Biochemist: What are the two molecules, and how does the starting design sit?

Structural biologist: The binder is a nanobody, and the target is a ParB N-terminal domain-containing protein from Pseudomonadota. The starting design has no reliably predicted position on it. All structures and binding effects here are computed, not measured in a laboratory.

Biochemist: The target sequence is MTKILTNYSILKLPVSQLRPSEKINVEAARMLAKTIAEKGKWIQPILVENRHRVIMDGHHRHFCATLLGLSFIPCVLLSYGDPNLDVTYWSDSAPVAVDQIIQAGLSGELMKLKTTRHRLQVPLPTCSVDLDDLR

The starting nanobody is QVQLVEYGGGSVQAGGYLRLSCVASGSIYSLDLIGWYRQAPGKERELVASILSSGSPGYADSVKGRFTISRDNAKNTVYLQMNSLKPEDTAVYYCAAITESGRFIGYWGQGTQVTVSS

A model of the two together, with the target as the first chain:
């Protein structure tokens, strides 16, 4: 069996430490930020690479946190070596070169919107964190 | 490396108007979003208005119809025109931006004080 049962911890990480690797739809993110603010709670942690803090999944939510002036985001730290993590290109579902993702995050030369797809093959934990606790 | 500085605060009577300026030390073409925030004493900082690189504005419900955000790319400046001011608009106002790489530019320090007396 290649699937490993693992309990993933949610950590509050400083927004400023997180490095996007992909461009977003800025208008969509502005609309999402309004929804998050109206609900007053953060529900889904974002996926972050554990060594360089490069965002794997949750780029729009990261932009929302920045726009809302939050100091922290609930995150799950992952390694690209995690057997539960599947990473493919959106375009053809081919395996992706991890170094491309890391280099985009380190350089700030972002890849296009929806270039890579990160799927955790087990349920991601959810949270219900008041936005006031993320300020 | 762009820095943003706020200008234009002051004291006015209720019903009055002010225009705030957010002046950048460099080009604002690469900024995906520029926003005005405010913080009243003892309250949380809130986004008041934002403008995208496309020129598309957005406003908090509390200021819609009274405030107008605009940008002048040639002057590297973003304006917040505040009309029909109310005592509850009293706050320190800050401008901040988000770059194309998702990086925050801004500083929650001095800002510019707006005081609206009844």
């Amino acid at each position: 069996m290649t699937k490993i049962l693992t309990n993933y911890s949610i950590l509050k990480l400083p927004v400023s430490q997180l490095r996007p690797s992909e461009k977003i739809n800025v208008e969509a993110a502005r609309m999402l930020a309004k929804t998050i603010a109206e609900k007053g709670k953060w529900i889904q942690p974002i996926l972050v690479e554990n060594r360089h803090r490069v965002i794997m999944d949750g780029h729009h939510r990261h932009f929302c946190a920045t726009l809302l002036g939050l100091s922290f985001i609930p995150c799950v730290l992952l390694s690209y070596g995690d057997p539960n993590l599947d990473v493919t290109y959106w375009s053809d579902s081919a395996p992706v070169a991890v170094d491309q993702i890391i280099q985009a995050g380190l350089s700030g030369e972002l890849m296009k919107l929806k270039t890579t797809r990160h799927r955790l093959q087990v349920p991601l934990p959810t949270c219900s964190v008041d936005l006031d606790d993320l300020r | 490396q762009v820095q943003l500085v706020e200008y234009g605060g002051g004291s006015v009577q209720a019903g009055g108007y002010l225009r705030l300026s957010c002046v950048a030390s460099g080009s604002i073409y690469s900024l995906d979003l520029i926003g005005w925030y405010r913080q009243a004493p003892g309250k949380e900082r809130e986004l008041v208005a934002s403008i995208l690189s496309s020129g598309s504005p957005g406003y908090a419900d509390s200021v819609k119809g009274r405030f107008t955000i605009s940008r002048d790319n040639a002057k590297n400046t973003v304006y917040l025109q505040m009309n029909s001011l109310k005592p509850e608009d009293t706050a320190v106002y800050y401008c901040a931006a988000i770059t194309e790489s998702g990086r925050f530019i801004g500083y929650w320090g001095q800002g510019t004080q707006v005081t609206v007396s009844s």

Numbering runs sequentially along each chain, with no antibody scheme. What do the nanobody mutations L33E in CDR1, L52N and Y59F in CDR2, and S101L in CDR3 do together?

Structural biologist: The mutant is a poorer predicted binder than the start. Neither docks convincingly, so contacts cannot say why.

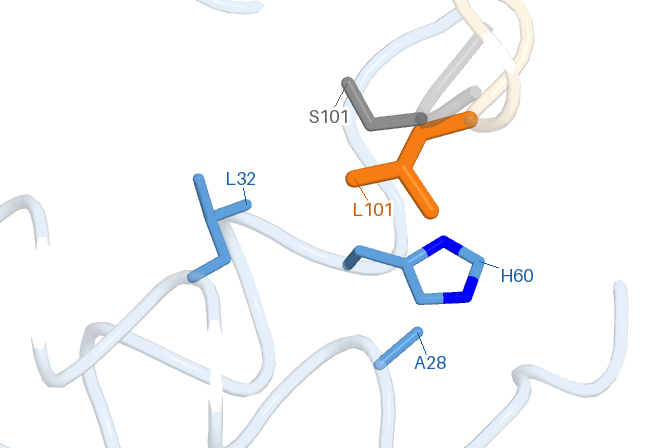
S101L near target A28, L32 and H60, with the old binder overlaid on the new pose; in close-ups, old side chains are gray, new ones orange and target residues blue. These views use one predicted model apiece and draw its polar contacts as dashes; some don't hold up in repeat predictions, and the text doesn't count them.

Biochemist: What about I98L, in CDR3?

Structural biologist: Predicted affinity falls. The mutation only moves a branch in a hydrophobic side chain, and the pose remains too uncertain to explain the loss.

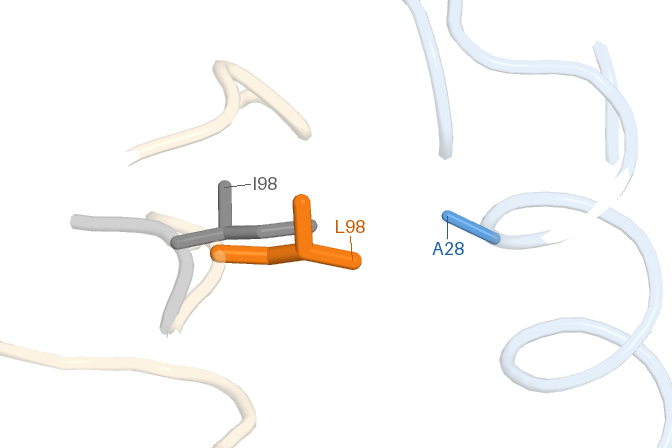
I98L near target A28, with the old binder overlaid on the new pose.

Biochemist: And L52T with T99R?

Structural biologist: That scores below the start too. A smaller, polar residue in CDR2 and a positive charge in CDR3 leave the placement unresolved, so we keep the original.

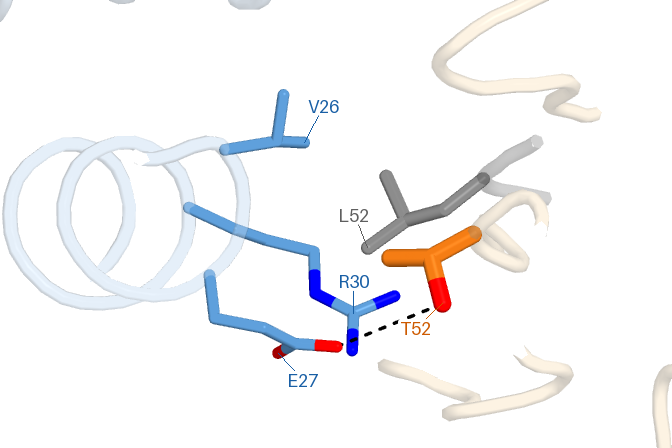
L52T with target V26, E27 and R30.

Biochemist: What happens with E100Q and G102Y, both in CDR3?

Structural biologist: The modelled interaction gets much stronger, making this the best design so far. A definite pose appears. Y102 lies against the target's P20, I24 and L110 and hydrogen-bonds to the backbone of its E22 and I24, while Q100, now uncharged, grazes target L110. Tyrosine plausibly suits a hydrophobic patch edged with exposed backbone, though the mutations arrive together and share the credit.

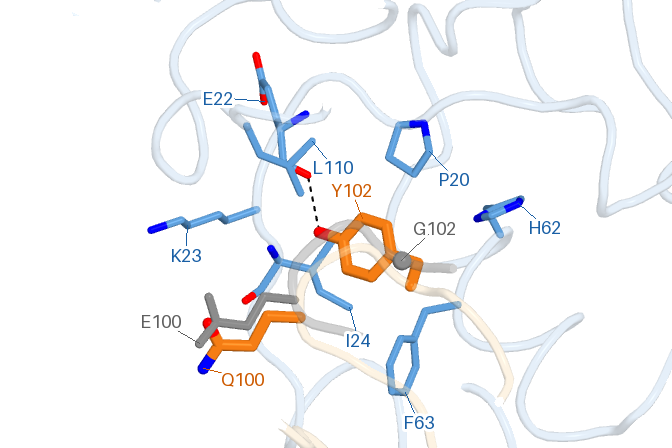
G102Y and E100Q with target P20, E22, K23, I24 and L110.

Biochemist: On that design, how do L52V, G58R, Y102I and F104L fare?

Structural biologist: Predicted affinity falls sharply, and the pose becomes uncertain. In the parent, L52 rests on the target's helical V26, E27 and R30, G58 brushes its R30, and F104 meets its T66. Shortening L52 and removing both aromatic rings, including the hydrogen-bonding Y102, could each contribute.

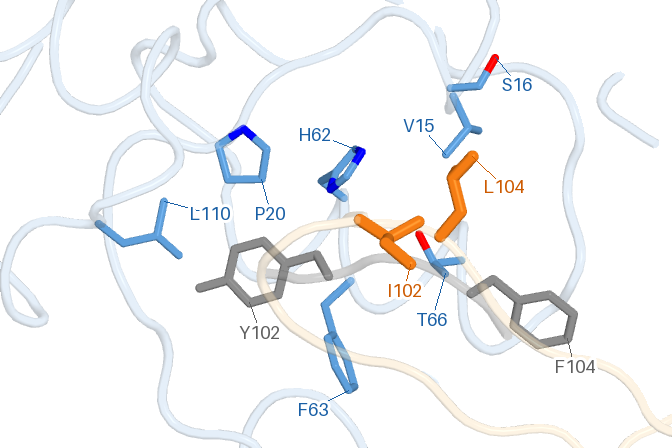
Y102I and F104L overlaid on the earlier pose, near target P20, F63, T66 and L110.

Biochemist: And P57T, Y102G, R103G and F104Y?

Structural biologist: This is a better predicted binder, and it becomes the best design so far. Y104 effectively takes over from Y102. Where F104 touched target T66, the tyrosine nestles among the target's P20, I24, H62, F63 and L110 and hydrogen-bonds to its E22 backbone. The restored G102 makes a backbone-to-backbone hydrogen bond with target G108. R103 had no stable contact, whereas G103 lightly meets the target's P20, G108 and L110.

T57 keeps the backbone hydrogen bond that P57 made to target R30. Elsewhere, Q100 gains target K23, and L33 trades target F63 for V26. The glycines may help the loop position its tyrosine, but no mutation is isolated.

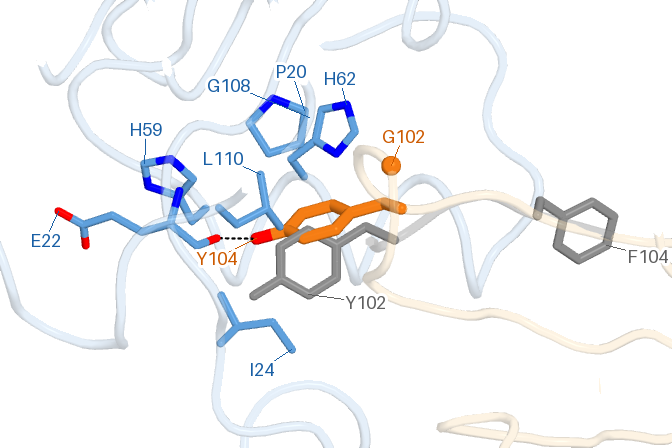
F104Y and Y102G with target P20, E22, I24, H62, G108 and L110, the old binder overlaid on the new pose.

Biochemist: What if G103R and Y104F reverse two of those?

Structural biologist: The modelled interaction gets much weaker, with no dependable pose. Phenylalanine lacks the hydroxyl available for bonding to the target's E22 backbone, and arginine may crowd the spot where G103 approaches the target. Either could be responsible.

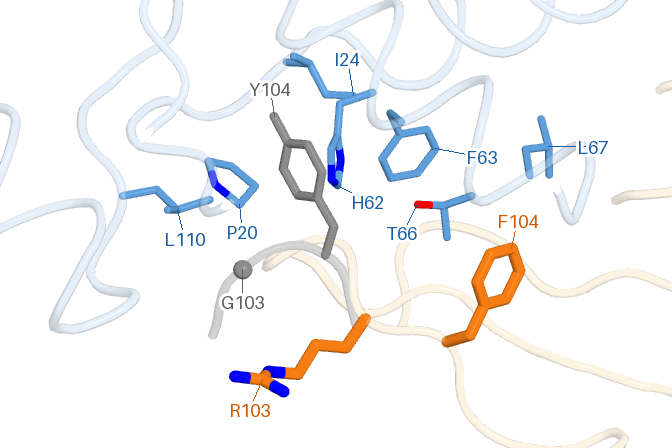
Y104F and G103R overlaid on the earlier pose, near target P20, I24, H62, F63 and L110.

Biochemist: How about D32F with T57R?

Structural biologist: It scores far below the best design so far, and the docking is unclear. D32 had rested against target V26, and T57 had bonded through the backbone to target R30. The ring may be too bulky, or the new arginine may repel R30.

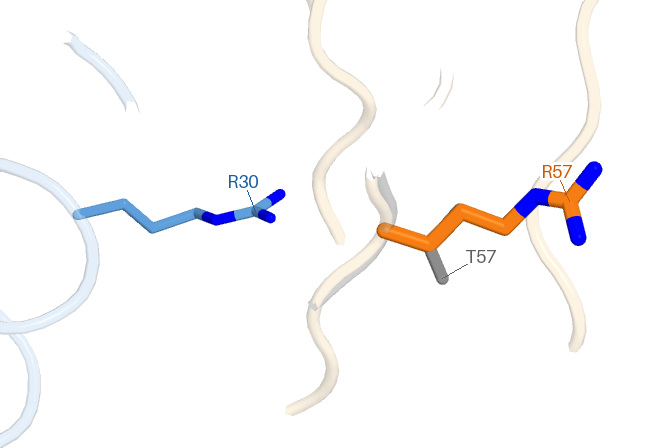
T57R overlaid on the earlier pose, beside target R30.

Biochemist: And G102R with Y104W?

Structural biologist: Predicted affinity falls, although the pose holds. W104 covers the same target residues as the tyrosine but hydrogen-bonds to H62 in place of the E22 backbone. R102 merely skims target G108, without the backbone bond, and framework L47 loses target L67. The patch seems to accept a larger ring, but the pair fits less well.

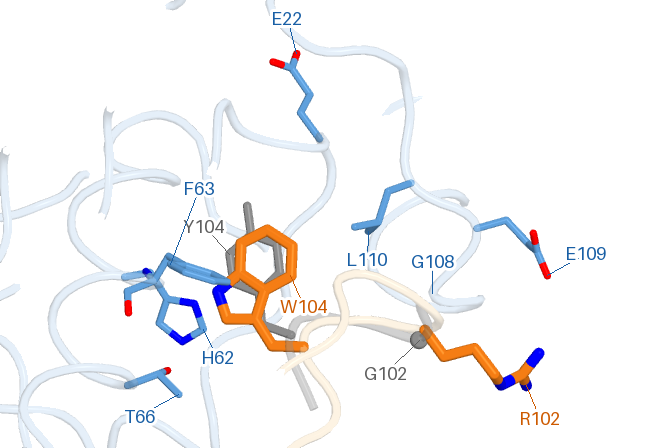
Y104W and G102R with target E22, H62, F63, G108 and L110.

Biochemist: What does G102D do alone?

Structural biologist: It gives a far poorer predicted binder that cannot be placed reliably. Glycine had bonded to the target's G108 backbone. Arginine here still allowed a pose, as did tyrosine in the earlier loop, so size alone is an unlikely cause. A negative charge close to backbone carbonyls may be the problem.

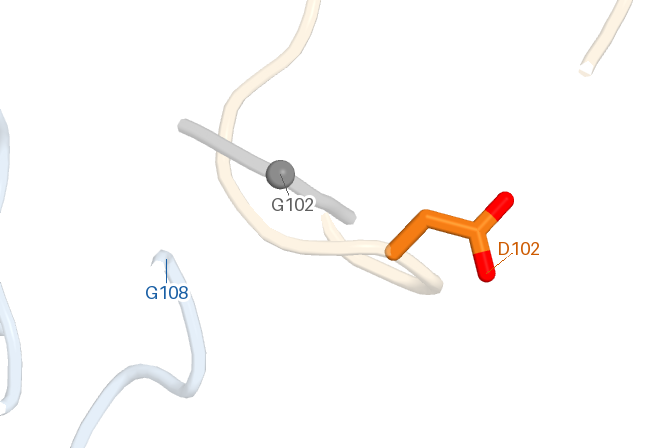
G102D beside target G108.

Biochemist: Take L52V, S56G, T57V and G58K, all in CDR2.

Structural biologist: The modelled interaction weakens greatly and loses its defined pose. S56 had hydrogen-bonded to the target's E27 and R30, and glycine has no hydroxyl to offer. Valine also shortens the reach of L52, and lysine brings positive charge near R30. Their effects cannot be separated.

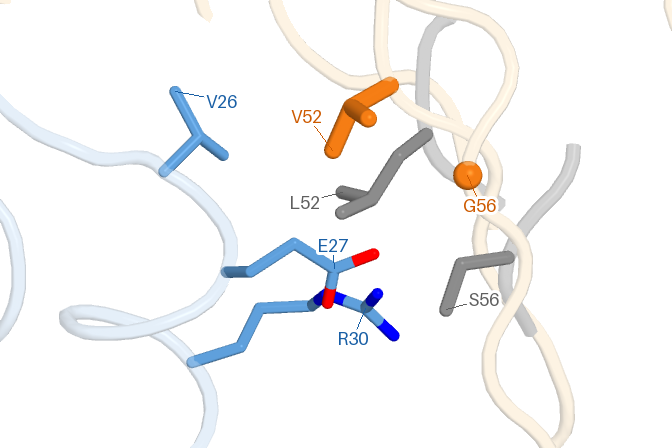
L52V and S56G with target V26, E27 and R30.

Biochemist: And D32N with S56Q?

Structural biologist: That scores far below the best design so far, with its position in doubt. Both side chains stay polar, but glutamine may be too long to reproduce serine's bonds to target E27 and R30. Removing the charge of D32, beside target V26, could also matter.

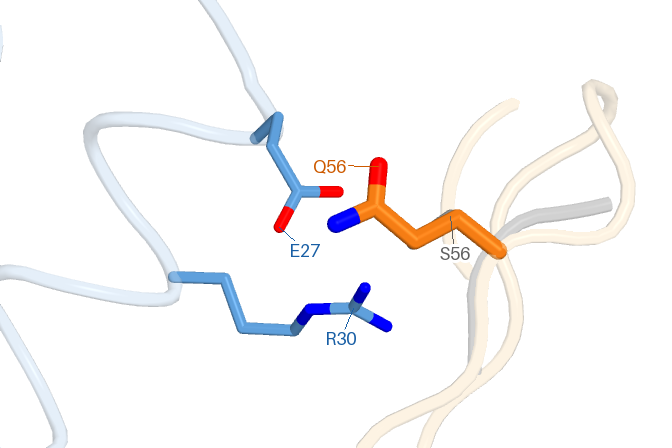
S56Q overlaid on the earlier pose, near target E27 and R30.

Biochemist: What about L33V and Q100L?

Structural biologist: Predicted affinity falls steeply, though a pose remains. V33 touches target F63, where L33 lay against V26 and L67. L100 still meets target I24 but loses glutamine's hydrogen bond to that backbone and its contact with target K23. The nanobody's S50 also loses its bonds to target R30, and G102 its bond to G108, suggesting that the disturbance spreads across the interface.

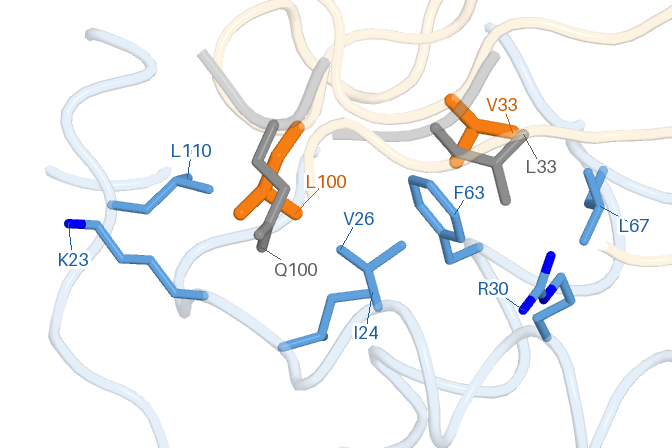
Q100L and L33V with target K23, I24, V26, F63 and L67.

Biochemist: How do L33N, L52V, S56K and G58N turn out?

Structural biologist: The mutant is a much poorer predicted binder, with no settled orientation. It replaces both leucines that flank target V26, and the serine bonded to target E27 and R30. Lost hydrophobic contact and a lysine near R30 are both plausible causes.

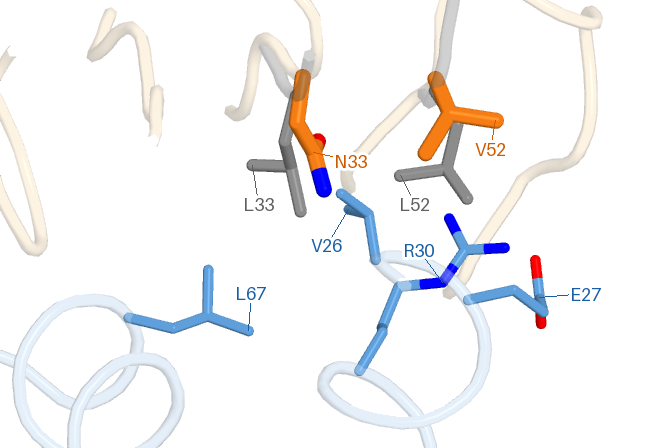
L33N and L52V overlaid on the earlier pose, near target V26, E27, R30 and L67.

Biochemist: And L33R with G103K?

Structural biologist: The modelled interaction gets far weaker, and the pose is unreliable. Long, charged side chains replace the leucine against target V26 and L67 and the glycine near target P20 and L110. Those hydrophobic surroundings probably suit them poorly.

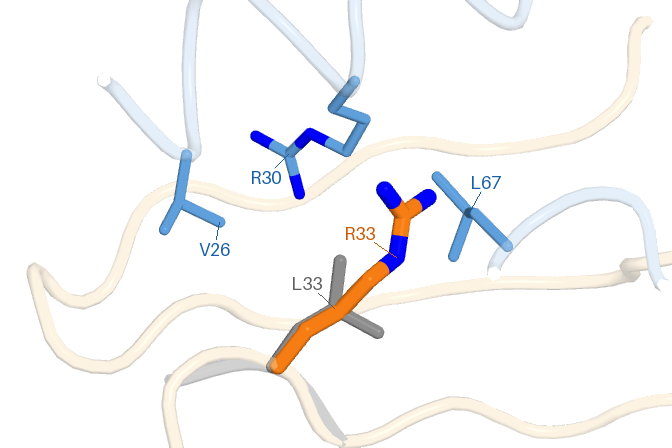
L33R overlaid on the earlier pose, near target V26, R30 and L67.

Biochemist: What about L52N by itself?

Structural biologist: Predicted affinity drops a long way, and this mutation alone unsettles the docking. Leucine covers target V26 and probably the nonpolar stems of E27 and R30, which a shorter, polar asparagine would do poorly. That fits the losses in every mutant with valine or threonine here, although those carry other mutations.

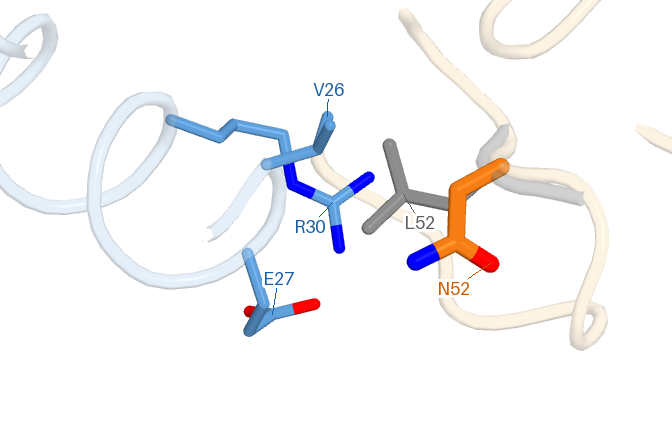
L52N overlaid on the earlier pose, near target V26, E27 and R30.

Biochemist: And G106A, in CDR3?

Structural biologist: It scores above the best design so far and is kept. Glycine had no stable target contact, while alanine just reaches target T66. So light a touch hardly explains the gain; the methyl group may also steady the loop.

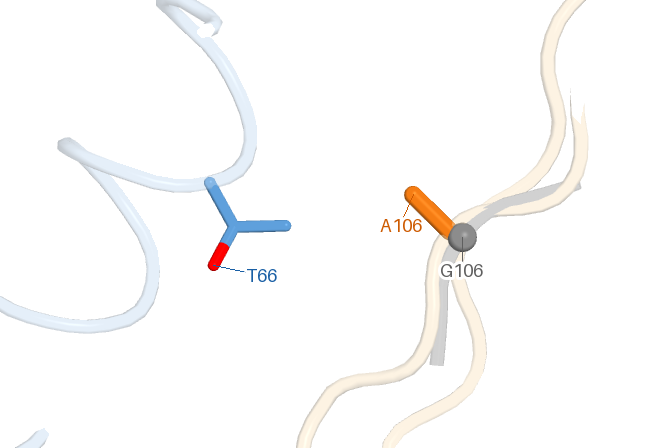
G106A beside target T66.

Biochemist: Which design is best overall?

Structural biologist: That one, which carries P57T, E100Q, R103G, F104Y and G106A. It is a far better predicted binder than the start, with a confidently modelled interface.

Its sequence is QVQLVEYGGGSVQAGGYLRLSCVASGSIYSLDLIGWYRQAPGKERELVASILSSGSTGYADSVKGRFTISRDNAKNTVYLQMNSLKPEDTAVYYCAAITQSGGYIAYWGQGTQVTVSS

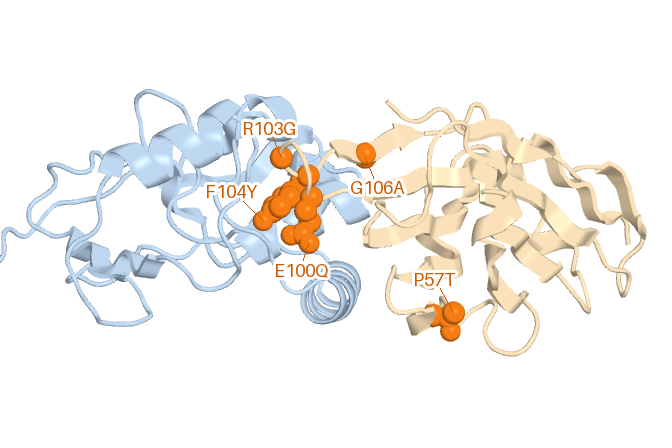
The whole final complex, with the target pale blue, the binder pale orange and side chains that differ from the start as orange spheres.

Biochemist: So what does this target want from a binder?

Structural biologist: The predictions favor a tyrosine at 104, set among the target's P20, I24, H59, H62, F63 and L110 and bonded to its E22 backbone. Around it they favor glutamine at 100 for the target's I24 backbone, glycines at 102 and 103, and alanine at 106. Leucines at 33 and 52 cover target V26, I98 lies against target F63, T66 and L67, and small serines at 50 and 56 hydrogen-bond to target R30.

The framework also takes part, though no mutant probes it: Y37 and L47 meet target L67, E44 meets R135, and D61 forms a salt bridge with K34.

The predictions argue most directly against aspartate at 102 and asparagine at 52. From combined mutations, they also caution against shortening or charging the leucines, losing the hydrogen-bonding groups at 56, 100 and 104, and placing long positive side chains at 103 or near the target's R30.